Student: The target is the mRNA interferase YafQ, the toxin of the YafQ-DinJ module.

Target sequence: MKVMQTPRFQRAAKKLKRSQKADLDNAIRCLIEEPDIGDVKVGDLAGIRVYKFKMTGQLTLLAYRYDDGELTLTLLMLGSHENFYRDLKR

Starting minibinder: SKKAKKARRRRLARAAIAAFGEEGDYVYTEEDVDELEDDLENETTYEEEQIEEFLLAIRLGIDALQ

Here is the predicted structure of the unmutated complex.
Amino acid sequence: MKVMQTPRFQRAAKKLKRSQKADLDNAIRCLIEEPDIGDVKVGDLAGIRVYKFKMTGQLTLLAYRYDDGELTLTLLMLGSHENFYRDLKR
Amino acid sequence: SKKAKKARRRRLARAAIAAFGEEGDYVYTEEDVDELEDDLENETTYEEEQIEEFLLAIRLGIDALQ
């Protein structure tokens, strides 16, 4: 399996605290082992999924796609409800 | 073609952003779509042999080897 990440995903991951980075590592390992675990989204572009997991008790969303024909996992976006709302206040 | 690939990247960007809007309370703009579309031209790829180095880089907050 190949893994791809967008610059947006990379920037979000680098901003995490050390404990959150460990939770993200575990989440990505789960996706590598079972790429179809995330919720499938309806749309023109097949394969967009969202994986929900906790980072230090916060619900976190990871948008990704999996191409089983190319065995490629693409990490698209990472976001958290609580952190996102605090950022939007400004 | 370049035009067809660009259009496909934009549709993918819209789908990914729409997926976040469905799961969370995000308000997205065309600027967010434009930014993700550009990001999709600049993806970084890790082959199977590089995945553990990539995951270590995630834990350490550094750039992974390519």

Tutor: Every structure and binding effect here is predicted by computer, not measured.

Student: In the binder, Leu12 rests against target Ile48 and Arg65, while Asp39 meets target Pro7 and pairs with Arg11. Which way does L12Y/D39N move binding?

Tutor: Sharply downward, by prediction, with no reliable placement for the mutant. A bulkier residue 12 or an uncharged residue 39 could be responsible. The starting design remains the template.

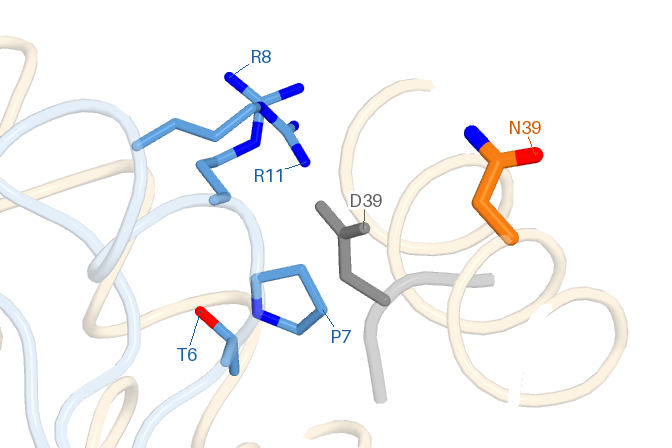
D39N overlaid on the template's pose near target Pro7 and Arg11, with the old side chain gray, the new one orange and target residues blue. The close-ups each come from a single predicted structure, whose polar contacts are dashed; some don't hold up in repeat predictions, and the text doesn't count them.

Student: Is D32E/E48D likely to hurt? Binder Asp32 only grazes target Arg8, as Glu48 does target Met1.

Tutor: Yes, it likely hurts badly, leaving the pose uncertain. Both substitutions keep their charge, and such faint contacts don't explain the loss.

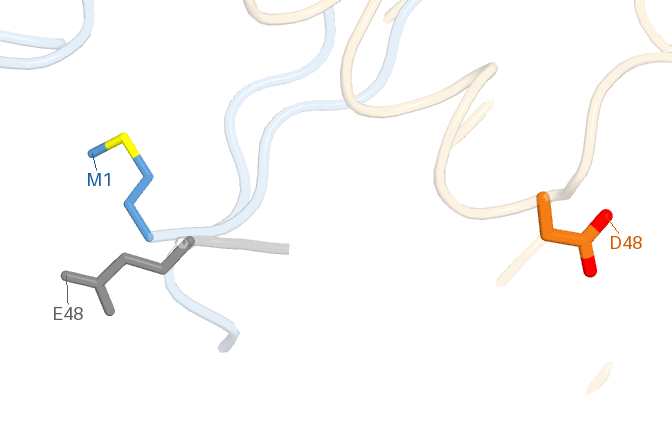
E48D overlaid on the template's pose beside target Met1.

Student: E48K/L55D changes that same Glu48 and binder Leu55, which lies against target Ile28 and Arg29. Up, down or flat?

Tutor: Far down in the prediction, with no dependable complex. Aspartate probably covers the greasy target Ile28 poorly, though the charge reversal at binder position 48 may contribute.

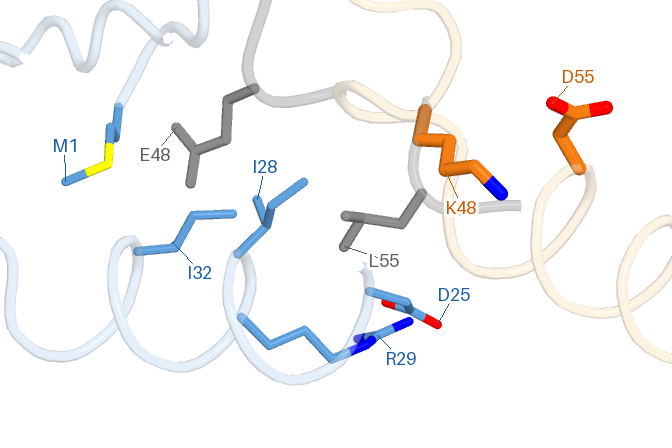
L55D and E48K overlaid on the template's pose, with target Met1, Ile28 and Arg29.

Student: Binder Tyr26 hydrogen-bonds to the backbone of target Ser80 and touches Phe84. What is the effect of Y26T/E48L, which also replaces the peripheral Glu48?

Tutor: Strongly negative, as modelled, and the binder has no settled position. Threonine may be too short to stand in for the ring, but Glu48 changes too.

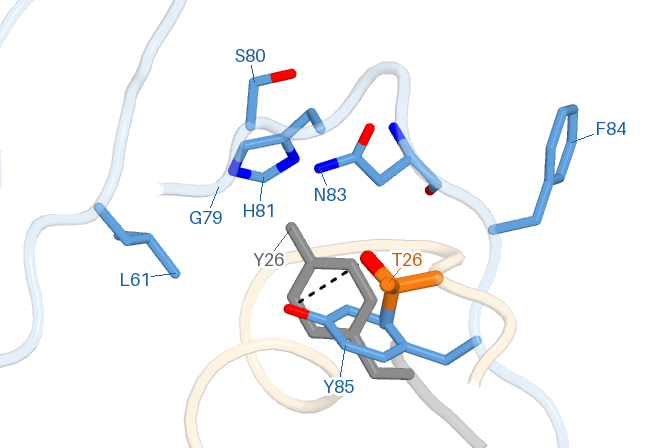
Y26T with target Ser80, His81 and Phe84.

Student: Is L12I/E22R favourable? Binder Leu12 contacts target Ile48 and Arg65, and Glu22 forms a salt bridge with target Lys41.

Tutor: It is predicted to be very unfavourable, with no trustworthy pose. The likelier cause is arginine at 22, which would turn attraction to target Lys41 into repulsion.

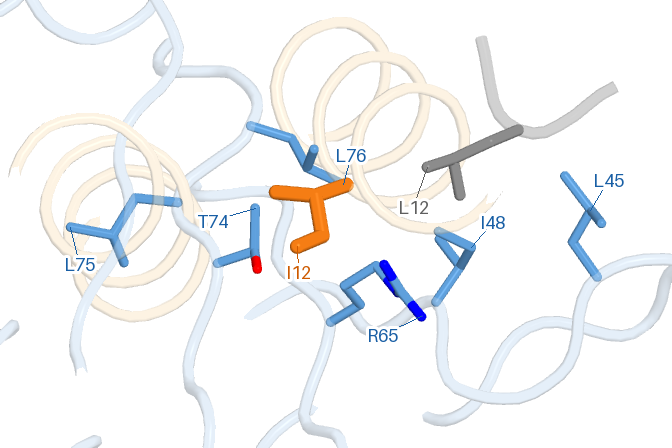
L12I overlaid on the template's pose near target Ile48 and Arg65.

Student: Would L12K/F20A hurt? Besides Leu12, it replaces binder Phe20, which covers target Leu61, Ala63, Met77 and Leu78.

Tutor: Yes, it's predicted to hurt greatly, and no clear complex emerges. Alanine would leave that hydrophobic patch bare, while lysine would bring positive charge near target Arg65.

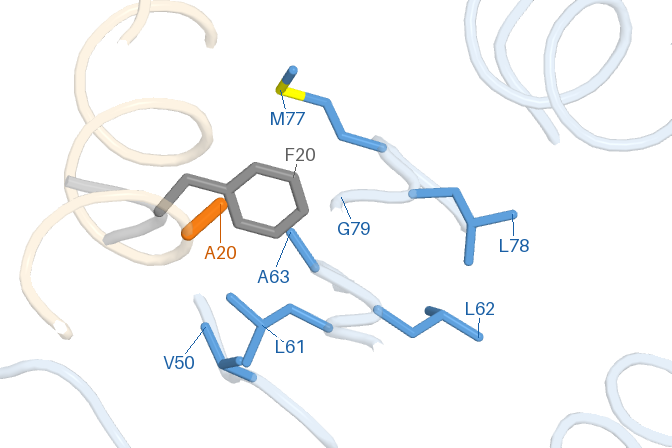
F20A with target Leu61, Ala63, Met77 and Leu78.

Student: L12F/I58E alters Leu12 again, plus binder Ile58, which leans on target Leu24. Which way does binding go?

Tutor: Downward, in the prediction, and the pose shifts. Phe12 reaches target Ala46 and Leu76 as well as Ile48 and Arg65, but Glu58 leaves target Leu24 and just brushes Ile32 and Glu33. Binder Leu36 also loses target Met77. Trading a hydrophobic contact for a charge may outweigh anything the ring adds.

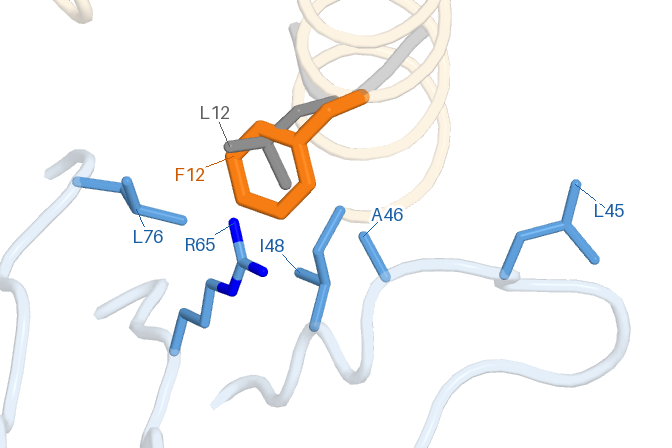
L12F with target Ala46, Ile48, Arg65 and Leu76.

Student: Binder Ile17 touches target Met77, and Gly61 skims target Lys14 and Lys21. Is I17K/G61D likely to do harm?

Tutor: Yes, severe harm is expected, and the placement becomes unreliable. Lysine probably suits the nonpolar target Met77 badly, and losing glycine could strain the binder's loop.

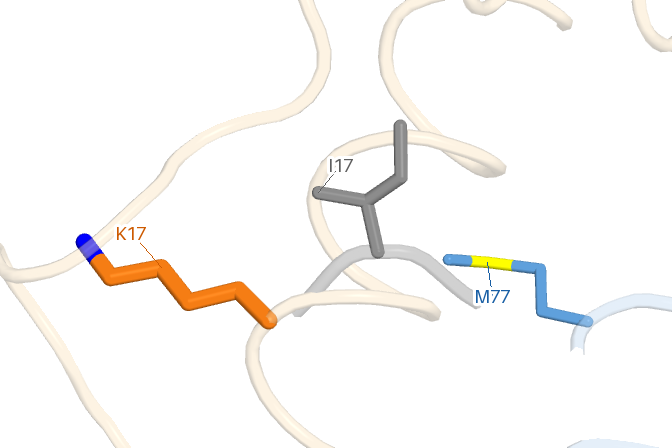
I17K overlaid on the template's pose beside target Met77.

Student: F20D/E47S replaces binder Phe20, on the patch around target Leu61, and Glu47, which contacts target Lys2. Up, down or flat?

Tutor: Steeply down, as computed, without a convincing pose. Burying a carboxylate among hydrophobic side chains is costly, so I suspect Asp20 most.

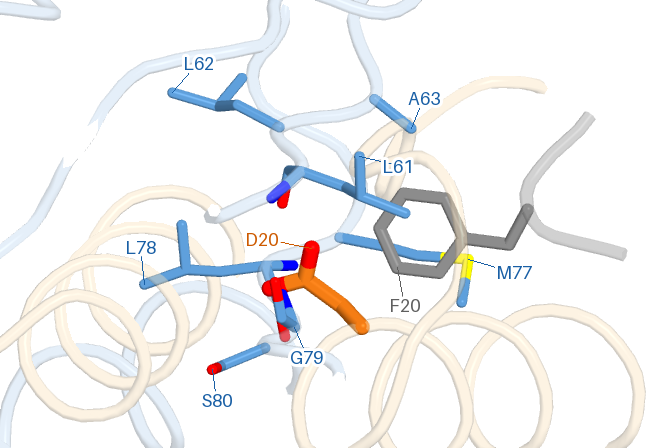
F20D overlaid on the template's pose near target Leu61, Met77 and Leu78.

Student: What is the effect of L12I/T45V? Binder Leu12 sits by target Ile48 and Arg65, and Thr45, in the binder's strand, touches target Met4.

Tutor: Positive, by prediction, so this mutant becomes the template. Ile12 keeps target Arg65 but loses Ile48, and Val45 still meets target Met4. Valine favours strands and lacks threonine's hydroxyl, which may suit methionine, though neither substitution can be credited alone. Ile12's presence here also points to Arg22 as the trouble in L12I/E22R.

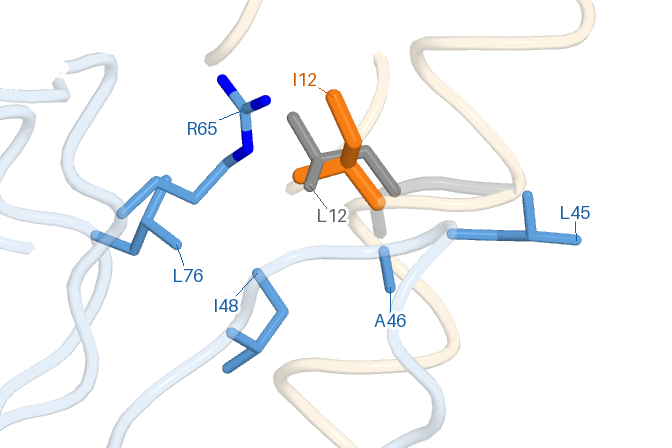
L12I with target Ala46, Ile48 and Arg65.

Student: Binder Leu40 lightly brushes target Thr6 and Leu76, while Phe54 nestles among target Val3, Gln5, Ile28 and Leu75. Is L40Q/F54V favourable?

Tutor: Highly unfavourable in the prediction, with no secure pose. Valine probably cannot fill the ring's space, and glutamine may disturb the binder's own packing.

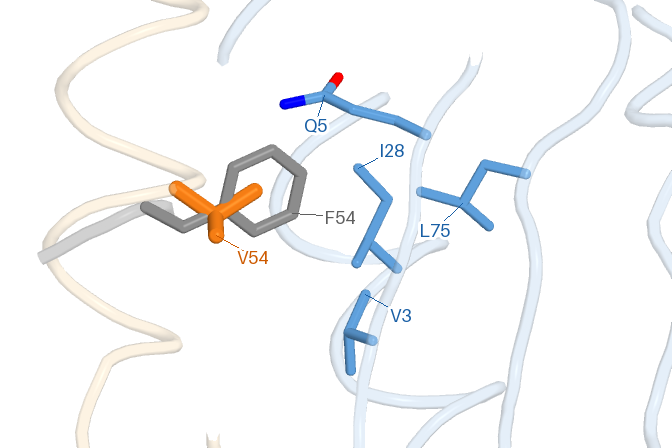
F54V with target Val3, Gln5, Ile28 and Leu75.

Student: Would L40P/I58V hurt? It changes Leu40 again and shortens binder Ile58, the partner of target Leu24.

Tutor: Yes, the predicted damage is large, and the pose is in doubt. Proline likely disrupts the binder's second helix, which could matter more than trimming residue 58.

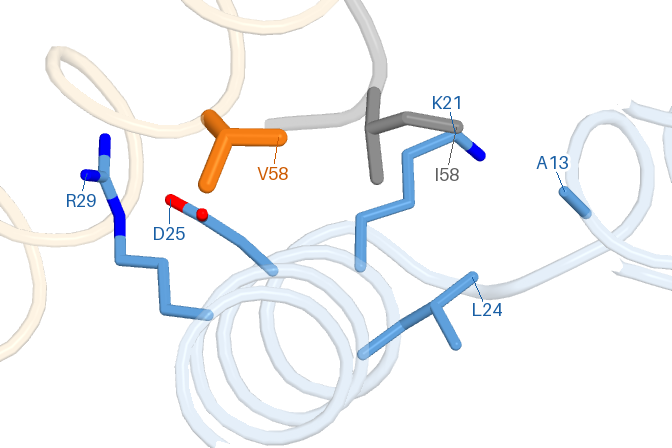
I58V overlaid on the template's pose near target Leu24 and Asp25.

Student: In this template, binder Tyr26 has no consistent target contact, and Glu43 lies along target Met4, Gln5 and Thr6. Which direction for Y26F/E43L?

Tutor: Upward, as modelled, and this is the new template. Phe26 settles against target Leu61, Gly79 and Ser80, and Leu43 against target Met4, Thr6 and Thr74. Both substitutions shed polar groups, plausibly making burial easier. The gain comes even though binder Asp39 loses its salt bridge to target Arg11.

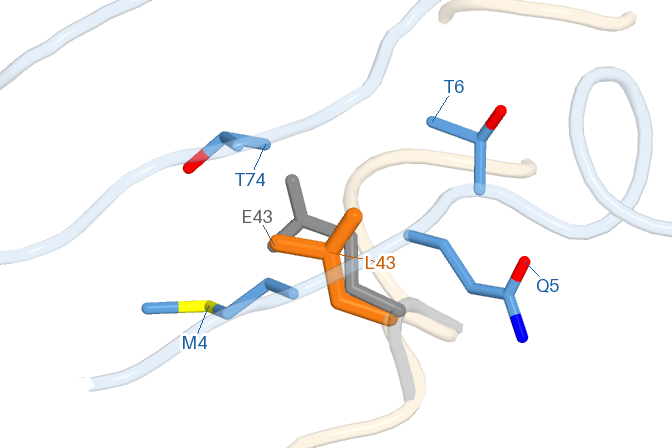
E43L with target Met4, Thr6 and Thr74.

Student: Binder Leu36 contacts target Thr6 and Met77, and Glu52 pairs with target Arg29. Is L36I/E52K likely to hurt?

Tutor: Yes, it likely does. Ile36 keeps target Met77 but trades Thr6 for Arg8, Lys52 finds no lasting partner, and binder Ile17 loses target Met77. The broken salt bridge and the altered packing are both plausible causes.

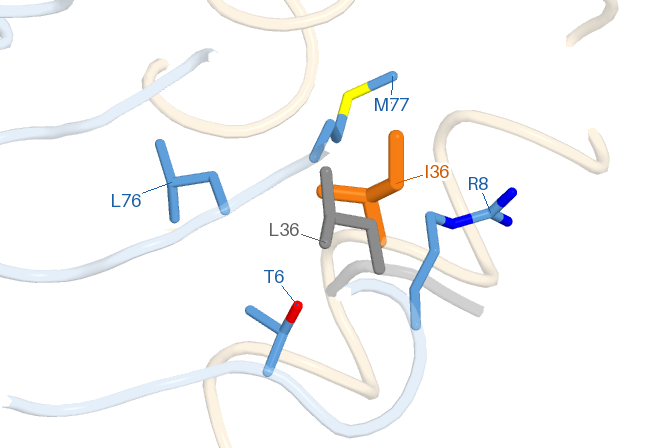
L36I with target Thr6, Arg8 and Met77.

Student: Binder Phe20 now spans target Leu61 to Ala63 and Met77 to Gly79. Binder Asp39 touches target Thr6 and Pro7 and hydrogen-bonds to Arg8's backbone. Up, down or flat for F20M/D39E?

Tutor: Up, in the prediction, so both substitutions enter the template. Met20 still covers target Leu61, Ala63, Met77 and Leu78, suggesting that a flexible hydrophobic chain can replace the ring. Glu39 keeps the backbone bond and restores the salt bridge to target Arg11, perhaps through its longer reach. Binder Gly24 also gains a backbone hydrogen bond to target His81.

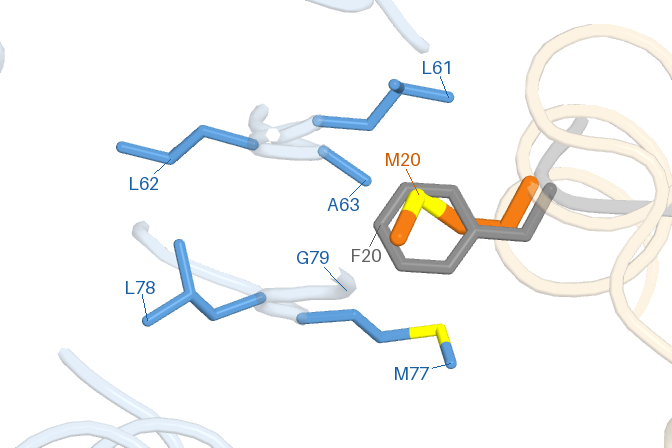
F20M with target Leu61, Ala63, Met77 and Leu78.

Student: What does M20D/E48A do? It replaces that methionine and binder Glu48, which hardly reaches target Met1.

Tutor: Its predicted effect is strongly negative, with no credible pose. As in F20D/E47S, aspartate probably clashes chemically with the hydrophobic patch.

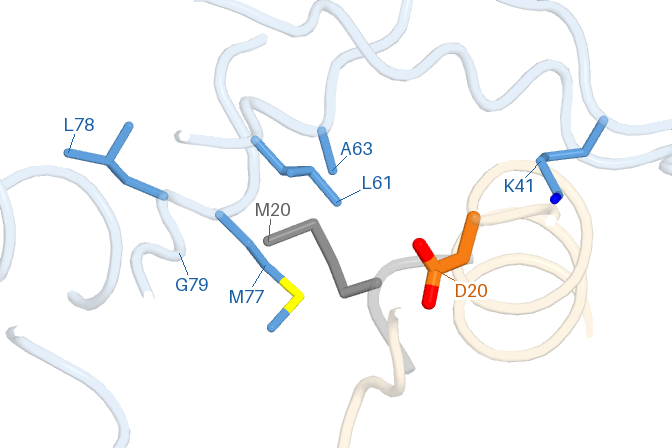
M20D overlaid on the template's pose near target Leu61, Met77 and Leu78.

Student: Binder Leu36 still meets target Thr6 and Met77, while Ile62 has no regular target contact. Is L36M/I62V favourable?

Tutor: Unfavourable, as computed. Met36 touches target Arg8, Leu76 and Met77 but gives up Thr6, and Val62 remains unengaged. Binder Gly24 and Phe26 both lose target His81. Leucine's shape may seat the binder better, although neither replacement at 36 comes alone.

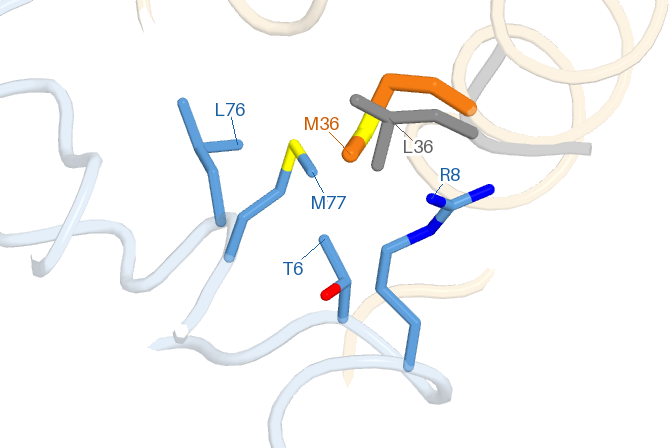
L36M with target Thr6, Arg8, Leu76 and Met77.

Student: Would L43H/D63A hurt? Binder Leu43 lies on target Met4, Thr6 and Thr74, and Asp63 hydrogen-bonds to target Gln10 and pairs with Lys14.

Tutor: Yes, it's predicted to hurt a great deal. His43 retains only target Met4, Ala63 holds nothing steadily, and binder Val45 loses target Met4. Weakening a packing site and a polar anchor together probably accounts for it.

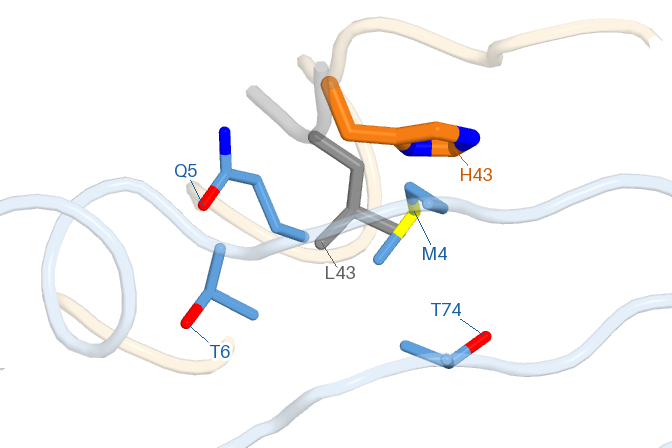
L43H with target Met4, Thr6 and Thr74.

Student: Which design comes out best?

Tutor: The template carrying L12I/T45V, Y26F/E43L and F20M/D39E. Its predicted binding is far better than the starting design's, and its interface is modelled with confidence.

Final sequence: SKKAKKARRRRIARAAIAAMGEEGDFVYTEEDVDELEDELENLTVYEEEQIEEFLLAIRLGIDALQ

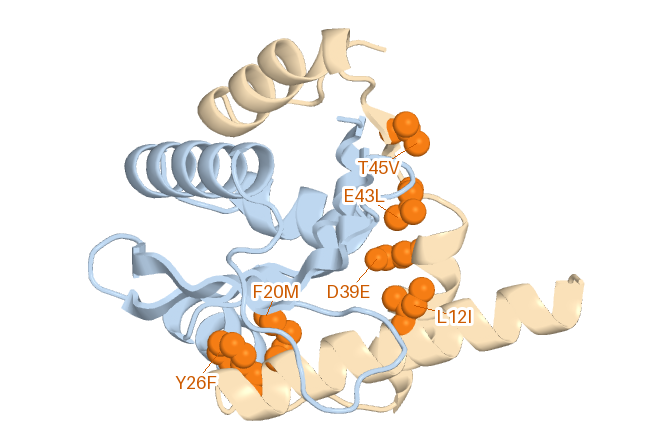
The final complex, with the target pale blue, the binder pale orange and side chains that differ from the start as orange spheres.

Student: What does this target want from a binder?

Tutor: The predictions favour hydrophobic coverage of two regions. Around target Leu61 and Met77, that means methionine or phenylalanine at binder position 20, supported by Ile17, Phe26 and Leu36. Around target Val3, Leu24 and Ile28, it means binder Phe54, Leu55 and Ile58. Between them, binder residues 44 to 46 pair as a strand with the backbone of target Val3 and Gln5, while Leu43 and Val45 cover target Met4.

They also favour acids facing the target's basic residues: binder Glu22 and Glu23 at Lys41, Glu39 at Arg11, Glu52 at Arg29 and Asp63 at Lys14. Isoleucine is accommodated at binder position 12.

Substitutions come in pairs, so individual effects are inferred. Still, the predictions argue against charged or much smaller side chains on the hydrophobic patches, reversed charges at salt bridges, and proline in the second helix.